Substitutions in a minibinder against a Tox-REase-5 domain protein

The target is a Tox-REase-5 domain-containing protein from Pyxidicoccus fallax: MTSRSVGGGGGGGSAKPPTAQGPGKWVSKKPAGSAESQRYQQQVTGRPASEVYMVNDVEYDGFSPHQVLLEAKGEQYQQFFDADGIPLPWFARGEGFKGLMEQARRQSQLAERLGLPLEWHVAEAHTTLAFEQLFKQAGLKNIQVVHVPLRPKR

The starting binder has 77 residues: QEPGSETTTFRYREVRDGKVREARKTITISKSGEDITYERFGDDDDPDEVLEFEARVEREGDKFLEMFRRLYRRRHR

Structure prediction before any mutation:
């Protein structure tokens, strides 16, 4: 008696590996920021700073092979925060801070709807602390802030 | 304005990628503390460019403002 599963094709393809393409697409964009900021973005995403990952109308710096939405924040941000990681008063009232929080909120909301993890890779340890506190206070629970120093040139 | 207070303004202007960007940082120091105001002028709507510009202004102005703080402390010891 043979108990071979002849029509059981379902078991053979059930564990297809995740793909790097994900729910969005890579698009060309004029690189923003300084050379150092662009180099950090390239370090985080593994792609030229001229490429970003778009999902609907929300821009991410990248999307990893592990299905993680990525945002890169290089050096120069720690000067916006006091010793306790609280935004300096002038920064807290400004357009830059408003834009930062709007970016974080839009990215967080879409990542949550997609069921995908979202990581902000941050070059400066102090900025990492500041962002963790800001996102927690704003209720953006699905942004993992990861301290990854900018690699030295060479 | 508190007696003995001192005020200065750091002005920053750049032309970058065909766009003119300007900012002013005004600091007032008194015995009760510091107050800083910040104004940005320019046409950028991209949040990353606004943040990058603000970072450049802060970096370029840091030495200027710290020198002003040091002079204030020397004059008011």
């Amino acid at each position: 008696m043979t108990s071979r599963s002849v029509g059981g094709g379902g078991g053979g393809g059930s564990a297809k590996p995740p793909t790097a393409q994900g729910p969005g697409k890579w698009v060309s964009k004029k690189p923003a920021g300084s050379a150092e900021s662009q180099r950090y973005q390239q370090q985080v995403t593994g792609r030229p700073a001229s490429e970003v990952y778009m999902v609907n109308d929300v821009e991410y710096d990248g999307f990893s092979p592990h299905q993680v939405l990525l945002e890169a924040k290089g050096e120069q941000y720690q000067q916006f925060f006091d010793a306790d990681g609280i935004p300096l008063p002038w920064f807290a009232r400004g357009e830059g801070f408003k834009g930062l929080m709007e970016q974080a909120r839009r990215q967080s909301q879409l990542a949550e709807r997609l069921g995908l993890p979202l990581e902000w890779h941050v070059a400066e340890a102090h900025t990492t602390l500041a962002f963790e506190q800001l996102f927690k206070q704003a209720g953006l629970k699905n942004i993992q802030v990861v301290h990854v120093p900018l690699r030295p040139k060479r | 304005q508190e007696p003995g207070s001192e005020t200065t303004t750091f002005r920053y202007r750049e032309v970058r990628d065909g766009k003119v960007r300007e900012a002013r940082k005004t600091i007032t120091i008194s015995k009760s503390g510091e107050d800083i105001t910040y104004e940005r002028f320019g046409d950028d709507d991209d949040p990353d460019e606004v943040l990058e510009f603000e970072a450049r202004v802060e970096r370029e102005g840091d030495k200027f403002l710290e020198m002003f703080r040091r002079l204030y402390r020397r004059r008011h010891r």

The site combines the target's aromatic Tyr77, Phe80, Trp90 and Phe91 with polar Gln76, Gln79 and Glu95, a loop around Gly33, and charged strand residues including Lys73. The binder meets it with a helix and neighboring strands. Every structure and binding effect here is a model's plausible estimate, and none has been measured. Each mutant is built on the running best and compared with it.

What do V50I, E52D and R59F do to the starting binder?

Prediction: Computed binding goes up sharply, and this mutant becomes the running best. All three sit in the binder's helix. Ile50 rests against the target's Glu95, as valine did. The shorter Asp52 keeps hydrogen bonds to the target's Ser37 and Tyr77, trading the one to Gln76 for one to the Ser34 backbone. Phe59 retains the backbone bond to the target's Gln79 and adds packing against Gln76. A closer fit is a plausible reason, though the credit cannot be divided.

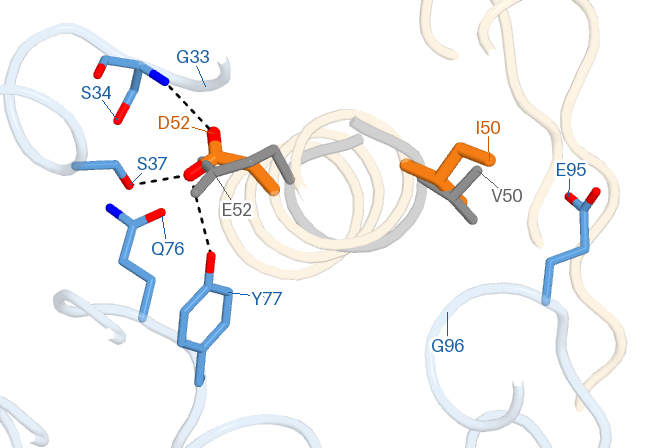
E52D and V50I are shown with the target's Ser34, Ser37, Tyr77 and Glu95, with old side chains gray, new ones orange and target residues blue. In every panel, a dashed line is a polar contact in that particular model; the discussion ignores those that don't recur across predictions.

How does the binder fare with D48Y and L51M in its helix?

Prediction: Computed binding goes down a long way. Asp48 lies near acidic target residues, but it forms a salt bridge with Lys73 and a hydrogen bond with Gln103. Tyrosine gives these up for the target's Gln76 and Tyr77. Met51 touches the same aromatic cluster as leucine, yet the binder shifts and its Lys25 leaves the target's Trp90. The lost salt bridge may matter more than the relief from repulsion.

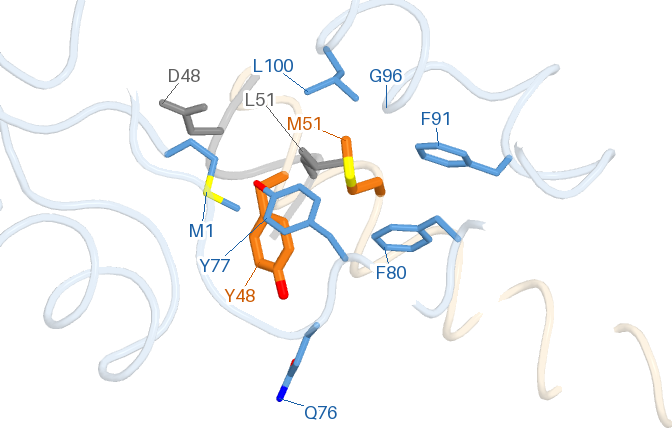
L51M and D48Y are shown with the target's Gln76, Tyr77, Phe80 and Phe91.

What follows from D52N alone?

Prediction: Computed binding goes down steeply, and the model cannot place the binder reliably. Asp52 hydrogen-bonds to the target's Ser37, Tyr77 and Ser34 backbone. Asparagine is nearly the same size but neutral, with a donor replacing an acceptor oxygen, which suggests that this spot prefers a carboxylate.

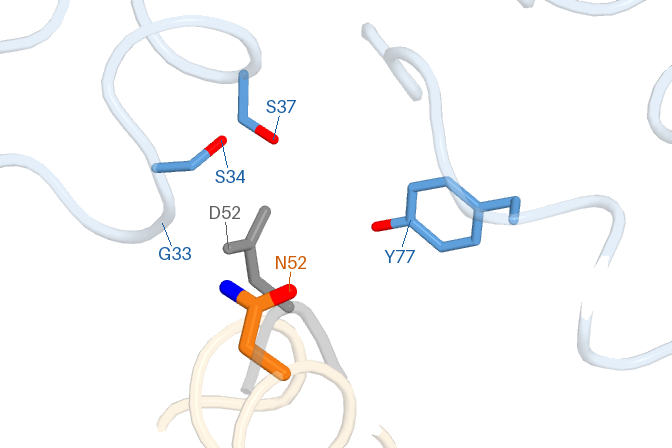
D52N is shown with the target's Gly33, Ser34, Ser37 and Tyr77.

What about Y72F, farther along the helix?

Prediction: Computed binding goes up, and Y72F joins the running best. Neither ring makes lasting contact with the target, so the interface offers no explanation. Removing the hydroxyl might help the binder's own packing.

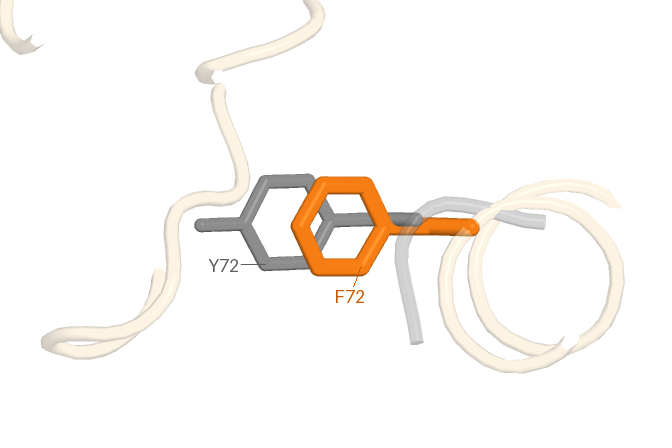
Y72F is shown with no target residue near enough to draw.

What is the effect of E58R?

Prediction: There is a large drop in computed binding, with no dependable docking arrangement. Glu58, on the binder's helix, lies against the target's Gln79 and Trp90. Arginine reverses the charge and adds length, and either might be hard to accommodate.

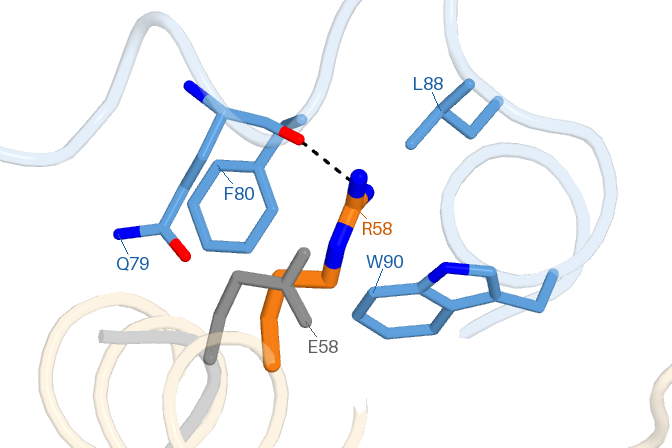
E58R is shown with the target's Gln79, Phe80, Leu88 and Trp90.

What happens when I50V, D52E and F59R restore the starting residues?

Prediction: Computed binding goes down markedly. Val50 still meets the target's Glu95, but Glu52 lacks the bond to the Ser34 backbone, and Arg59 only grazes Gln76 and Gln79. The binder's Glu54 also leaves the target's Trp90 and Phe91. This supports the earlier trio as a set, even with Phe72 present.

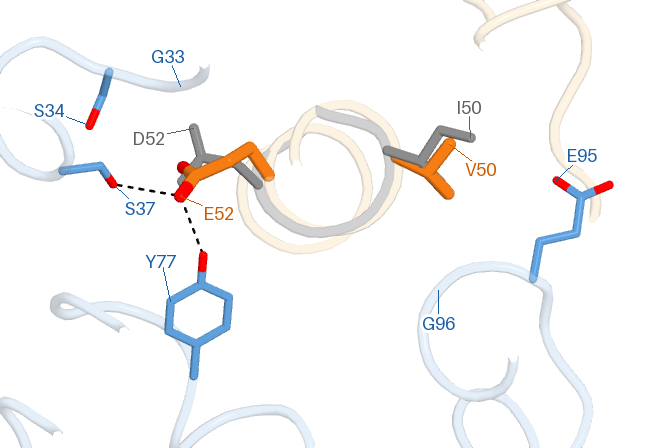
D52E and I50V are shown with the target's Ser34, Ser37, Tyr77 and Glu95.

How do K25I, L51W and A55V work together?

Prediction: Computed binding goes down heavily, and the binder's position becomes uncertain. Lys25, on a strand, lies against the target's Trp90. On the helix, Leu51 nestles among the target's Tyr77, Phe80 and Phe91, while Ala55 sits against Gln76, Tyr77 and Phe80. Larger side chains could crowd both helix positions, but no single substitution can be blamed.

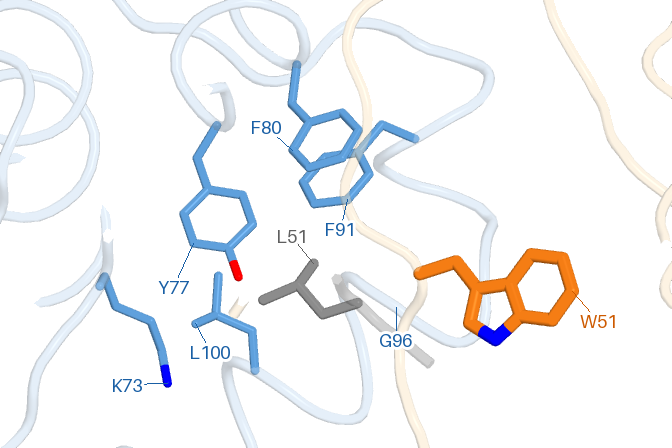
L51W, overlaid on the earlier design's pose, is shown with the target's Tyr77, Phe80, Phe91 and Leu100.

What does E58M change?

Prediction: Computed binding goes down. Methionine touches the target's Gln79 and Trp90 just as glutamate does, so the contacts leave the decline unexplained. The position may prefer a polar end group.

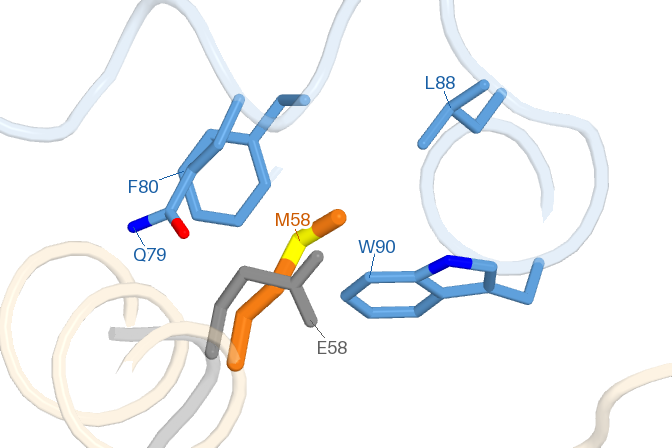
E58M is shown with the target's Gln79, Phe80, Leu88 and Trp90.

And I36M with E58K?

Prediction: This pair sends computed binding down. Met36, on a strand, preserves isoleucine's packing on the target's Trp90 and its backbone bond to Arg93. Lys58 adds a hydrogen bond to the target's Gln79 backbone and reaches Leu88. Elsewhere, the binder's Leu51 loses the target's Phe80, and Asp48 loses Gln103, which may outweigh those gains.

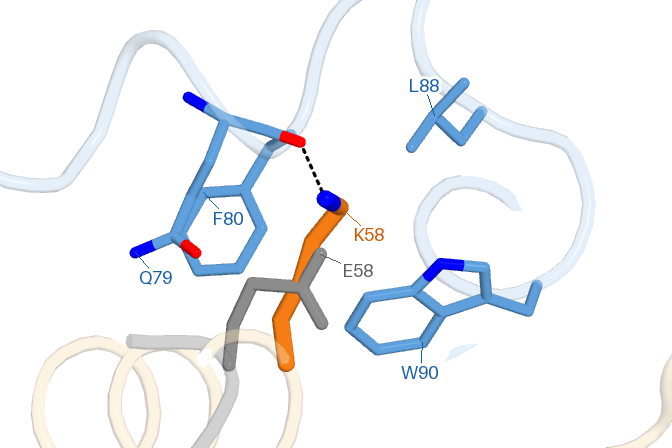
E58K is shown with the target's Gln79, Phe80, Leu88 and Trp90.

Where do Y38F, R40E and E49Q lead?

Prediction: Computed binding goes down substantially. Phe38, on a strand, still touches the target's Trp90, and Gln49, on the helix, keeps the bond to the Gly33 backbone. Glu40, however, turns a salt bridge with the target's Glu95 into a meeting of like charges. The binder's Arg21 pairs with Glu95 instead, while its Lys25 and Ile36 leave Trp90. The charge reversal is the likeliest cause, though it is not tested alone.

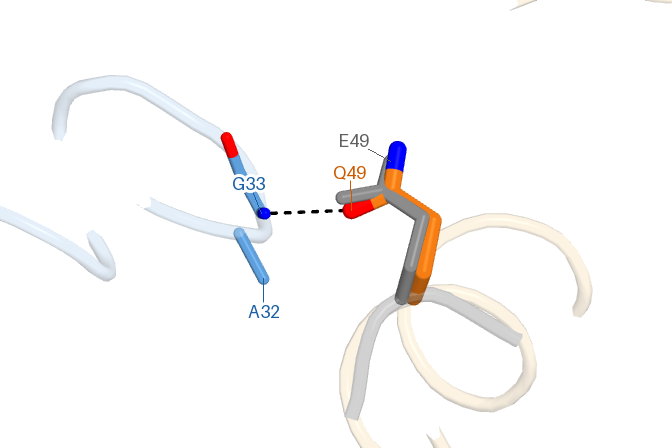
E49Q is shown with the target's Ala32 and Gly33.

What comes of D17E and A55L?

Prediction: Computed binding goes down by a wide margin. In a binder loop, the longer Glu17 turns a glancing contact with the target's Lys30 into a salt bridge. Leu55 keeps alanine's packing partners but loses the backbone bond to the target's Gln79, and the binder's Asp52 loses Ser37. The extra bulk may prop the helix away from the surface.

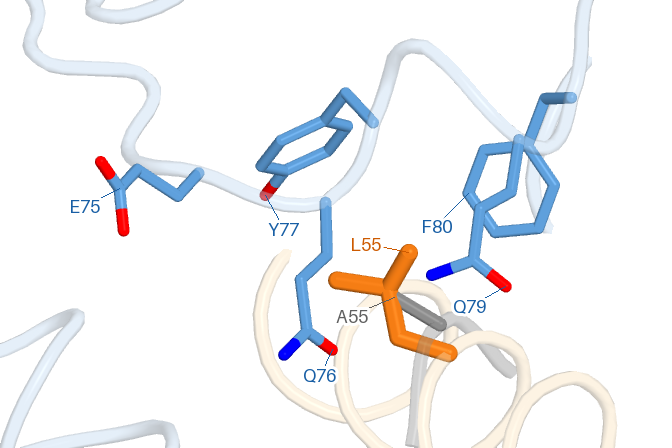
A55L is shown with the target's Gln76, Tyr77, Gln79 and Phe80.

What if A55L comes with D17N and R56A?

Prediction: Again computed binding goes down a great deal. Asn17 only brushes the target's Lys30 and Pro31, and Ala56 gives up arginine's faint contacts with Gly33, Ser34 and Gln76. Leu55 once more lacks the backbone bond to Gln79, and the binder's Lys25 and Ile36 leave the target's Trp90. Leucine is the shared suspect in these two mutants, without being isolated.

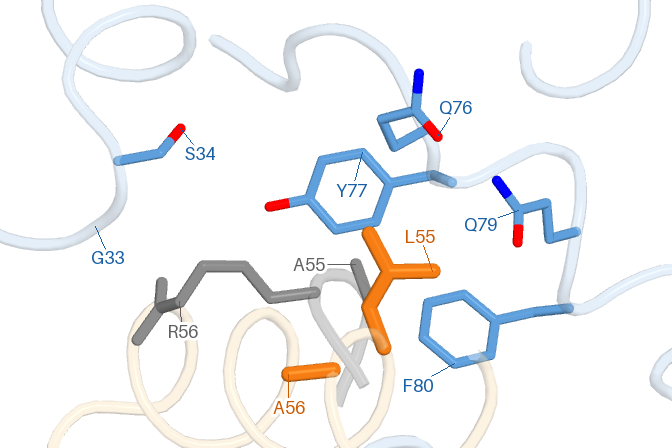
A55L and R56A are shown with the target's Gly33, Gln76, Gln79 and Phe80.

How does the binder respond to E58N and M67L?

Prediction: Computed binding goes up, and both substitutions enter the running best. Asn58 stays against the target's Gln79 and Trp90 and adds a hydrogen bond to Gln79. Lysine also made a new bond there, so asparagine's short, neutral shape may be what suits the spot. Position 67, farther along the helix, has no lasting target contact with either residue, but its contribution cannot be excluded.

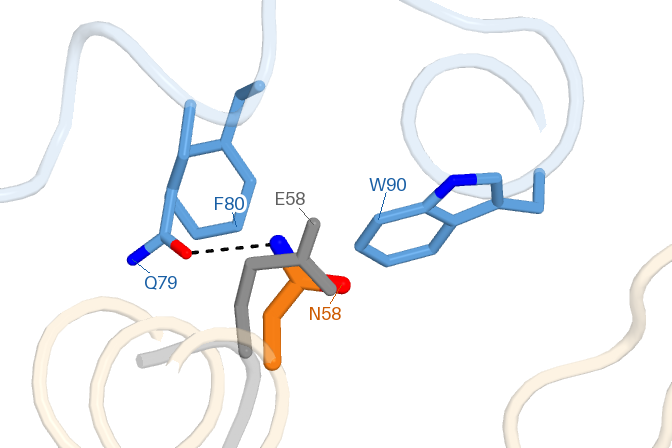
E58N is shown with the target's Gln79, Phe80 and Trp90.

What do P47D and D48I do at the start of the helix?

Prediction: Computed binding goes down sharply, and no trustworthy placement emerges. Pro47 normally rests on the target's Gly99, and Asp48 pairs with Lys73 and Gln103. The mutant removes a rigid ring and puts a hydrophobic side chain among charged target residues, either of which could unsettle this end.

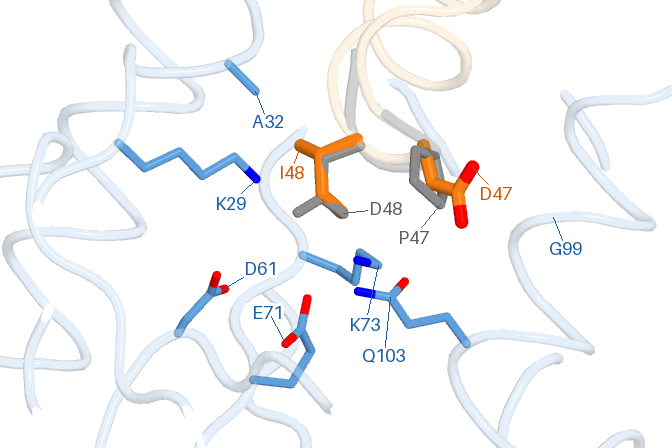
D48I and P47D, overlaid on the earlier design's pose, are shown with the target's Lys73, Gly99 and Gln103.

What does I50M do by itself?

Prediction: A large fall in computed binding follows. Methionine still touches the target's Glu95, but the binder's Arg40 stops packing against that residue, and its Asp48 loses the bond to the target's Gln103. Isoleucine's stiffer, branched shape may hold the surroundings in place better than a flexible chain.

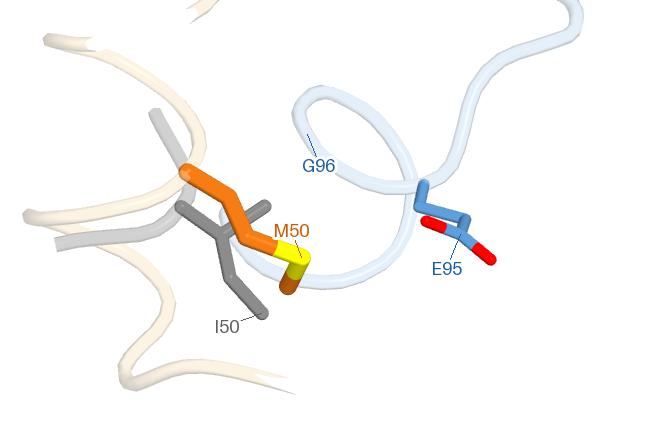
I50M is shown with the target's Glu95 and Gly96.

What is the result of L51S, D52L and R56H?

Prediction: Computed binding goes down drastically, leaving the binder without a convincing position. Serine removes the hydrophobic bulk facing the target's aromatic cluster, and leucine cannot make aspartate's side-chain bonds to Ser34, Ser37 and Tyr77. Arg56 only skims the target's Gly33 and Ser34, so the other two substitutions seem the likelier causes.

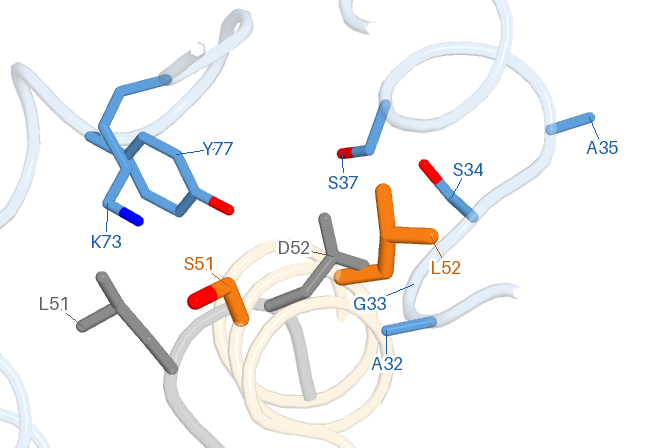
L51S and D52L, overlaid on the earlier design's pose, are shown with the target's Ser34, Ser37, Lys73 and Tyr77.

How does I50A compare?

Prediction: Computed binding goes down steeply. Alanine loses isoleucine's steady contact with the target's Glu95, and the binder's Arg40 loses both its packing and its salt bridge there. Together with methionine, this suggests that both size and shape count at position 50.

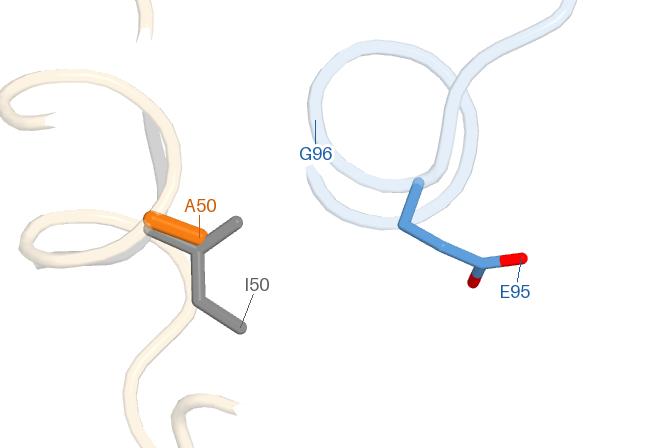
I50A is shown with the target's Glu95 and Gly96.

The best design overall carries V50I, E52D, E58N, R59F, M67L and Y72F. Its computed binding is far above that of the start, and its interface is modelled with confidence.

Its sequence is: QEPGSETTTFRYREVRDGKVREARKTITISKSGEDITYERFGDDDDPDEILDFEARVNFEGDKFLELFRRLFRRRHR

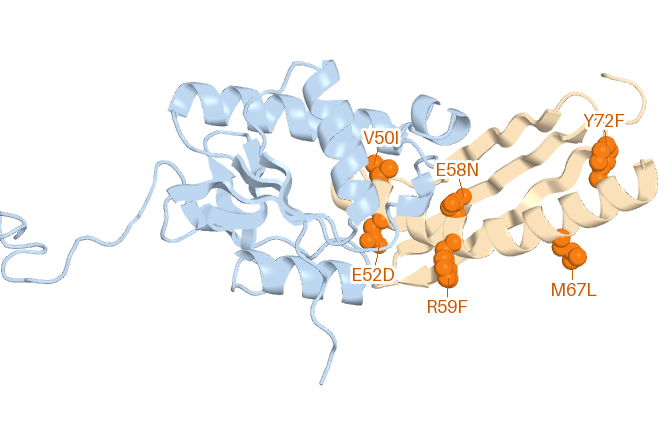
The final complex is shown with the target pale blue, the binder pale orange and the side chains that differ from the start as orange spheres.

The predictions favor a closely seated helix, with Leu51 in the target's aromatic cluster and a small Ala55 beside it. They favor a short carboxylate at 52 for the target's Ser34, Ser37 and Tyr77, and branched Ile50 next to Arg40 at the target's Glu95. These two helix positions have the clearest support from single substitutions. On weaker evidence, they favor Pro47, Asp48 for the target's Lys73, a short amide at 58 for Gln79, and Phe59 against Gln76. The binder's Lys25, Ile36 and Tyr38 cover the target's Trp90, while Phe72 helps from outside the interface.

The predictions argue against asparagine at 52, alanine or methionine at 50, and arginine or methionine at 58. Combined mutants also caution against extra bulk at 55, a much larger or smaller residue at 51, an acid at 40, and losing the charge at 48. A new hydrogen bond or salt bridge appears to be of little use when it comes with the loss of these central contacts.